Minibinder variants against a DUF1934 domain-containing protein

The target is a DUF1934 domain-containing protein from Bacillota.

Target sequence: MKMNREVELVLSGLHDAEGTSDKDVVETAQTAQYFKRNDSHYLLYEEDMEGFDGICKSRIKFRDNLLELTRQGAVEMHMIFEENKRHVVPYNTPYGQLLLGIETRRVQVEEQEDQICVTVEYILDQEGEPFSESCLKLHIREKQ

Starting binder sequence: GIADEVKAIPDQIFALVKKGVASARTEELYKRHIIQYVKYDFTLERFYQGKNDPRLQEKLKRELEEIRDTLREILEELKKINN

Predicted starting complex, target first:
Amino acid sequence: MKMNREVELVLSGLHDAEGTSDKDVVETAQTAQYFKRNDSHYLLYEEDMEGFDGICKSRIKFRDNLLELTRQGAVEMHMIFEENKRHVVPYNTPYGQLLLGIETRRVQVEEQEDQICVTVEYILDQEGEPFSESCLKLHIREKQ
Amino acid sequence: GIADEVKAIPDQIFALVKKGVASARTEELYKRHIIQYVKYDFTLERFYQGKNDPRLQEKLKRELEEIRDTLREILEELKKINN
């Protein structure tokens, strides 16, 4: 399938630590461009958030066992979630660049005719010390 | 305000640590602060993306207060070492 189409992307749980102590799940919804190439799904969208110096261009790439999130512009970020693996990614702070560990427990992709649901269960650590356990969820639907 | 205080303190702490004014307690608090900063930064990003959701605003307030308290504790500990 090579169709490029506009979709509604609903995200929840990204960077939402301590899920058990905070029952109110916050979702964000935005319009994205969707396409599939080979075995990978791509979502391209722009974020214009108050407090940033301009546009943030975001890309999500995912397949059965892997999801990558990349942001460029006002926020520079690259997170890699690979099932049963730990990746180390750089994270910029006022103290310089620190290294975040992302240990991914599960990447589940449920594809239906007009929607796709992705679930990513992961743990963040700093130098091996876990500090966050989160569940990222994506819900992708064709925009009416 | 609290946001200004939180932004200003880290440079002061980093300078003191570089001068060798540190203790095991100070290092432990500093590691705690780094994690608190990352969590706050994550929530702040979602707050702006989420169109200023009131639930995220309340979470930001709580996280910023924790950061402030930890930073103040670090400064108090560093003052003891310098005296």

All structures and binding outcomes here are computational predictions, and none has been measured.

The first step mutates the starting binder from Y to F at position 48, and predicted affinity is about the same. On helix 2, either ring rests against target E50, G51 and F52, which suggests that the tyrosine hydroxyl adds little. The starting design remains the running best.

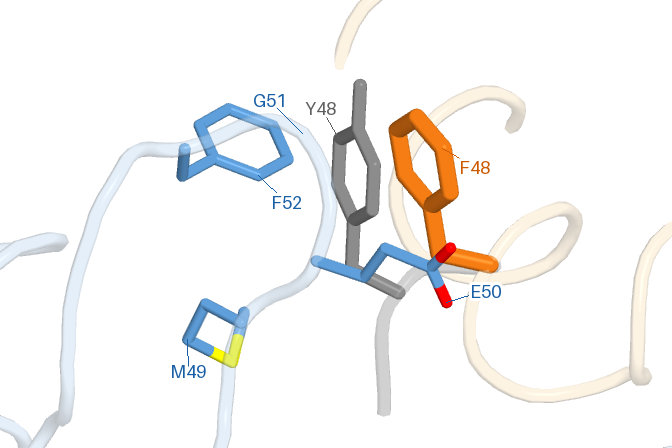
Y to F at position 48 near target E50, G51 and F52, with the old side chain in gray, the new one in orange and target residues in blue. Dashes in these pictures mark polar contacts in a single prediction; the text goes by what most predictions agree on, which may be fewer bonds.

With Q to K at position 49, predicted affinity rises. The glutamine, on helix 2, makes a hydrogen bond to target E47, whereas the lysine forms a salt bridge with it and lies against target T28. The charge pairing probably outweighs the cost of sitting near the like charge of target R71. K49 is carried forward.

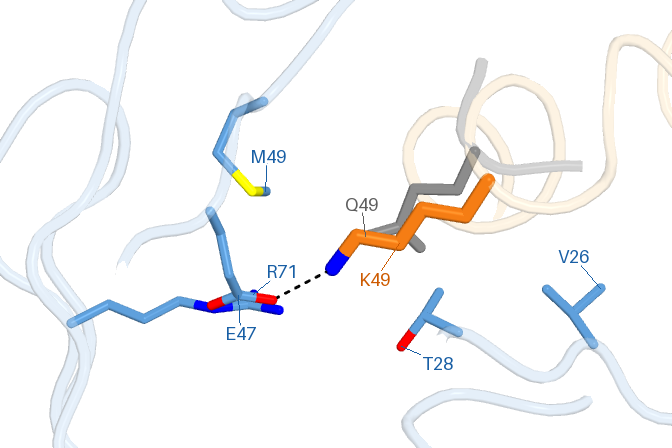
Q to K at position 49 near target T28, E47 and R71, with the old binder laid onto the new pose.

Next is I to L at position 35, and the modelled interface improves. This helix 2 residue keeps its contacts with target Q126 and F131 but loses target L98, while binder K31 gains a backbone hydrogen bond to target Q126. The contacts give no clear reason for the gain, though leucine generally suits a helix better than the beta-branched isoleucine. L35 joins the running best.

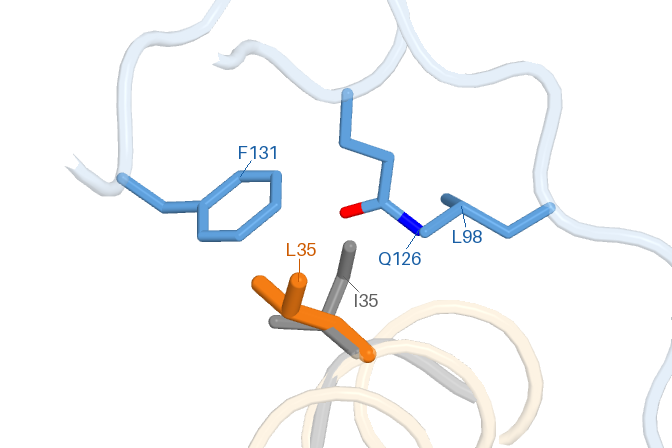
I to L at position 35, with target L98, Q126 and F131.

Mutating G to A at position 50 makes computed binding go up. Both residues only graze target V26, so a likelier cause is that alanine steadies helix 2 better than flexible glycine. On helix 1, binder D11 and F14 also come into contact with target Y95, the aspartate adding a hydrogen bond. A50 is kept.

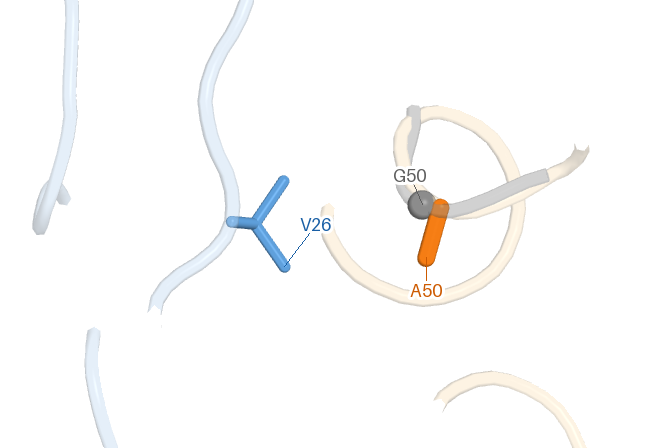
G to A at position 50 beside target V26.

L to R at position 56 leaves predicted affinity essentially unchanged. On helix 3, the arginine keeps the leucine's contact with target D24 and also reaches target V25, hydrogen bonding to its backbone. Meanwhile binder R46 loses its salt bridge with target D16, which may cancel the benefit. The running best keeps L56.

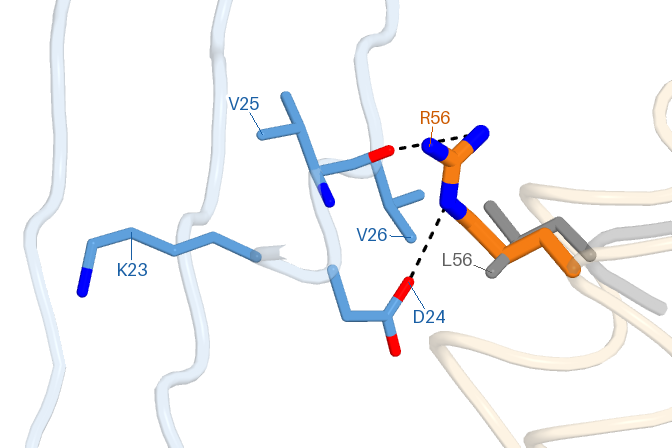
L to R at position 56, with target K23, D24, V25 and V26.

After D to T at position 41, computed binding holds level. Threonine at this helix 2 site still touches target F52 but lacks the aspartate's hydrogen bond to target Y91. That bond appears to be worth little, perhaps because both partners must give up water to form it. D41 stays.

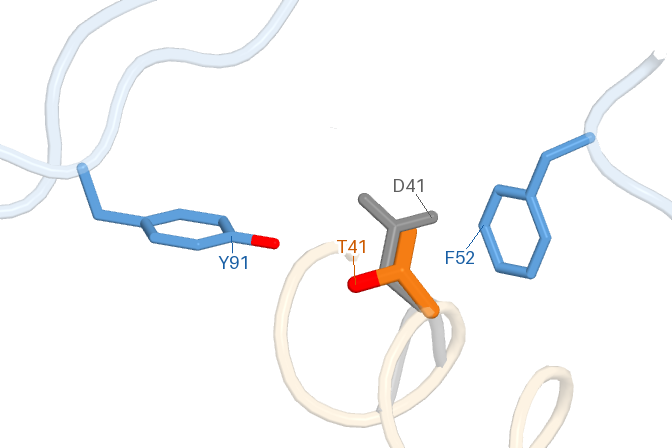
D to T at position 41 near target F52 and Y91.

The next mutation is F to R at position 42, and predicted affinity falls. The phenylalanine extends from helix 2 to lie against target H15 and Y91. Arginine hydrogen bonds to target H15 and S132 but leaves Y91, and binder Y30 and H33 lose touch with target Y95. The new polar bonds seem a poor exchange for a ring among aromatic neighbors, and F42 is retained.

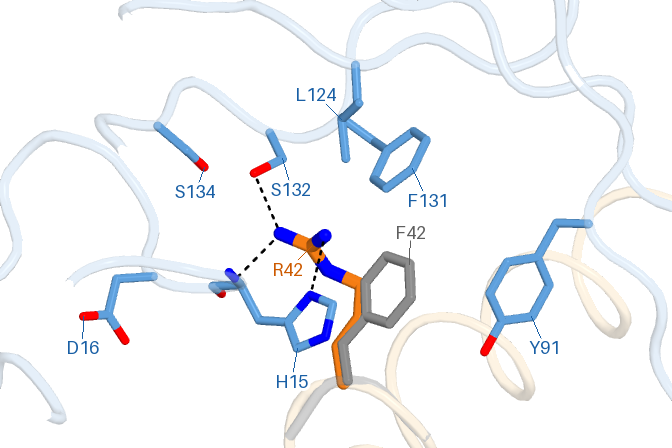
F to R at position 42 among target residues including H15, Y91 and S132.

With R to Q at position 46, the modelled interface is neither better nor worse. The arginine, on helix 2, touches target H15, D16 and V26 and forms a salt bridge with D16, while glutamine keeps only V26. Binder L60 and E63 take up contacts with target H15, possibly making up the difference. The mutation is not carried forward.

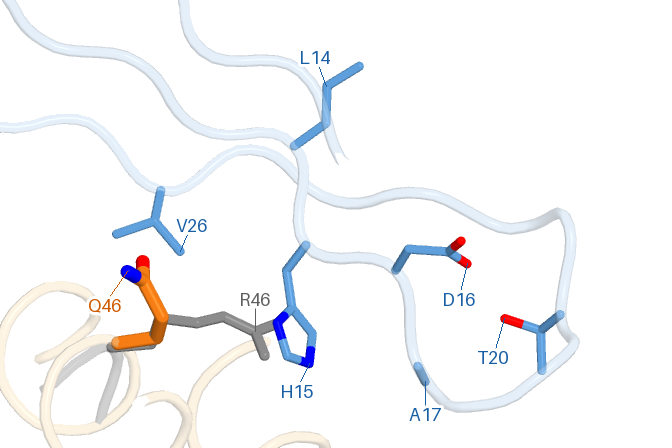
R to Q at position 46 near target H15, D16 and V26.

R to M at position 46 likewise leaves predicted affinity about where it is. Methionine lies against target H15 and V26 but has no charge to pair with target D16, and binder L60 and E63 again meet target H15. Since both neutral replacements are tolerated, the salt bridge looks dispensable. The running best still has R46.

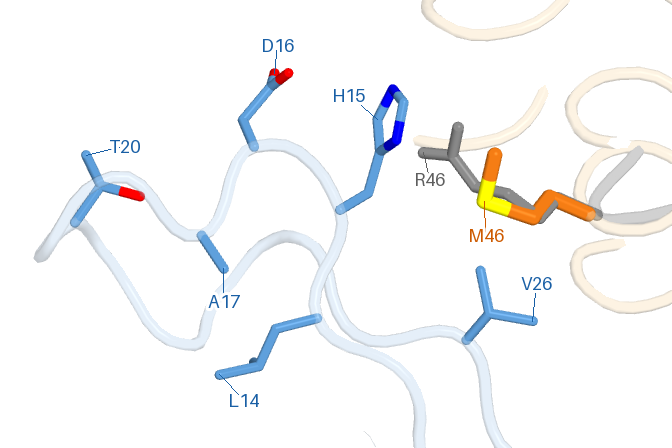
R to M at position 46, with target H15, D16 and V26.

Mutating Y to R at position 37 makes computed binding go down. The tyrosine on helix 2 rests against target T93, P94 and Y95, whereas arginine finds no lasting contact with the target. The binder shifts, and its H33 also parts from target Y95. A broad ring probably suits this uncharged patch better than a flexible, charged side chain does. Y37 stays.

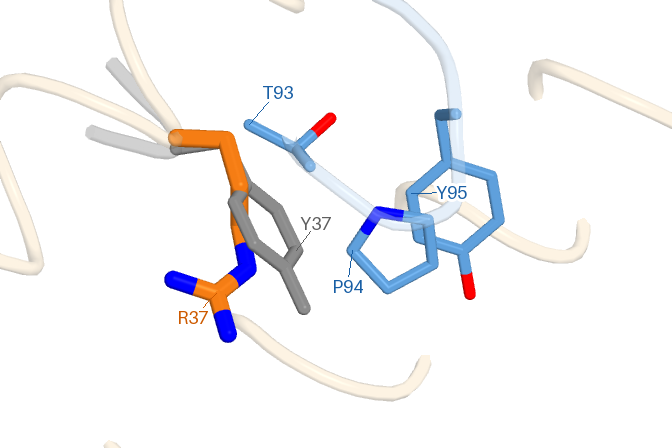
Y to R at position 37 near target T93, P94 and Y95.

For E to I at position 45, computed binding is much the same. The glutamate on helix 2 pairs with target R71 but also sits near the negative charge of target E47. Isoleucine removes attraction and repulsion together, keeps the contacts with target M49 and F52, and adds target H15. These effects plausibly balance, and E45 stays.

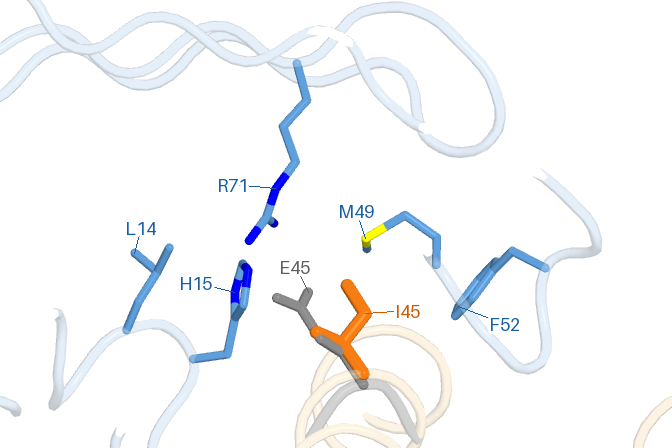
E to I at position 45 near target H15, M49, F52 and R71.

Changing D to L at position 11 has little effect on predicted affinity. The leucine on helix 1 still touches target Y95, without the aspartate's hydrogen bond. Binder K7 gains a backbone hydrogen bond to that tyrosine as binder F14, Y30 and H33 lose contact with it, so this patch appears to tolerate some rearrangement. D11 is retained.

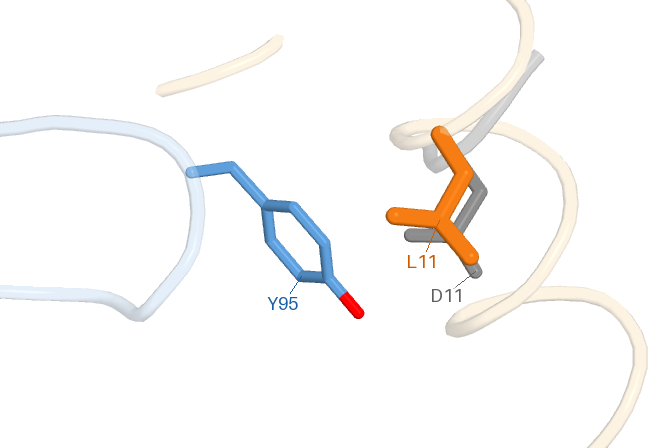
D to L at position 11 beside target Y95.

Y to K at position 48 gives a modelled interface on a par with the running best. Lysine lies along target E50 and G51 as tyrosine does, and forms no salt bridge with the glutamate. Taken with the earlier phenylalanine, this suggests that the site needs neither the hydroxyl nor the ring. Y48 stays.

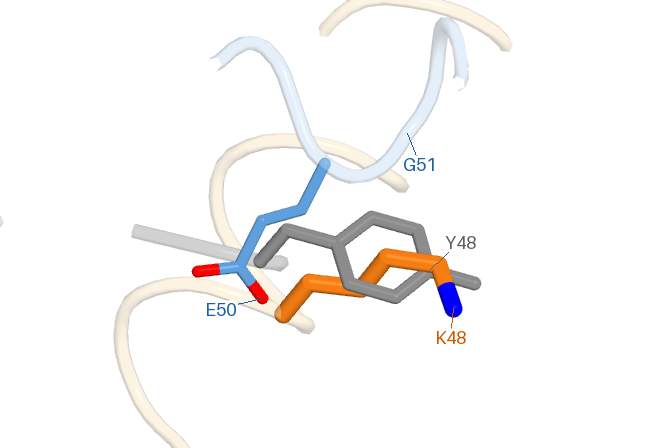
Y to K at position 48, with target E50 and G51.

With K to M at position 49, the modelled interface deteriorates. The salt bridge to target E47 and the contact with target T28 disappear, and the binder sits differently, with methionine against target L11 and S12. Binder K31 also loses its backbone hydrogen bond to target Q126. Lysine outranks both glutamine and methionine, which points to its charge as the useful feature. The running best keeps K49.

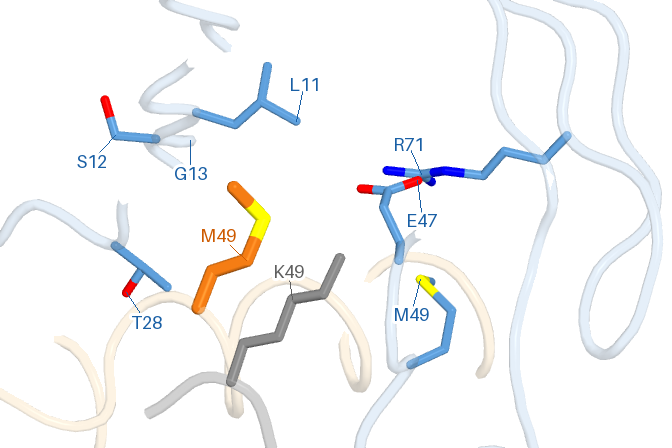
K to M at position 49 near target L11, S12, T28 and E47.

After P to S at position 10, predicted affinity is far higher. Both residues touch target Y95, and binder Y30 loses its contacts with that tyrosine, so the contacts do not explain the gain. Proline has no backbone amide hydrogen to donate and tends to distort a helix, so serine probably lets helix 1 form more regularly. S10 is carried forward.

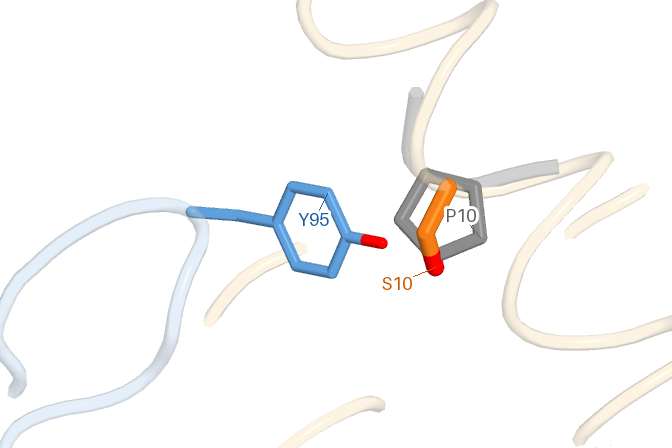
P to S at position 10 beside target Y95.

R to M at position 46, now tried with S10 in place, leaves computed binding about level. Methionine again keeps the contacts with target H15 and V26 and gives up the salt bridge to target D16. Binder L60 reaches target H15 and binder F42 trades H15 for target L124, which may compensate. R46 remains in the running best.

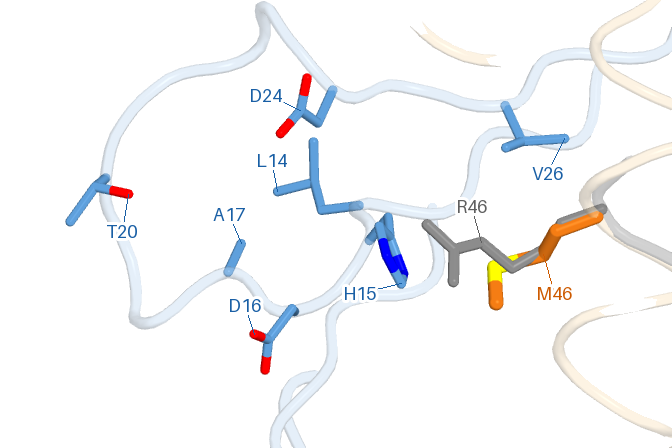
R to M at position 46 near target H15, D16, D24 and V26.

The best design overall combines Q to K at position 49, I to L at position 35, G to A at position 50 and P to S at position 10. Its predicted affinity is far higher than that of the starting binder, and its interface is modelled with confidence.

Final binder sequence: GIADEVKAISDQIFALVKKGVASARTEELYKRHILQYVKYDFTLERFYKAKNDPRLQEKLKRELEEIRDTLREILEELKKINN

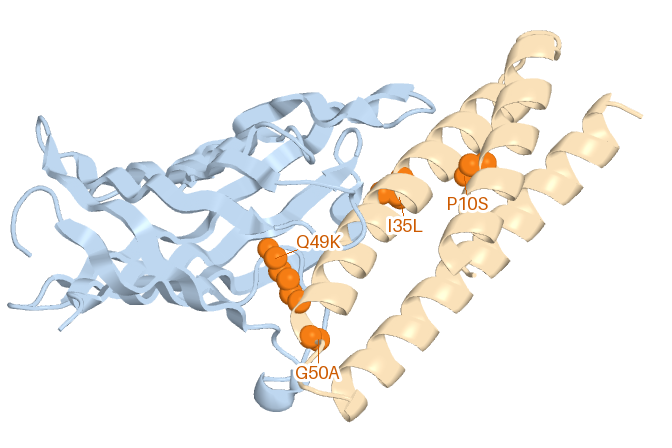
The whole final complex, with the target in pale blue, the binder in pale orange and the side chains that differ from the start as orange spheres.

Against this target, the predictions favor a binder whose helix 2 carries most of the interface, with helix 1 meeting target Y95 and helix 3 meeting target D24. They favor an aromatic ring at position 37 against target T93, P94 and Y95, another at position 42 against target H15 and Y91, and a positive charge at position 49 to pair with target E47. Leucine is preferred to isoleucine at position 35, beside target F131. Well-formed helices also seem to matter, judging from the preference for serine over proline at position 10 and for alanine over glycine at position 50.

Binder positions 11, 41, 45, 46, 48 and 56 accept the single replacements tried with little predicted change, even where a hydrogen bond or salt bridge is lost. What the predictions argue against is arginine in place of the rings at positions 37 and 42, a neutral side chain at position 49, and the helix-disrupting proline and glycine at positions 10 and 50.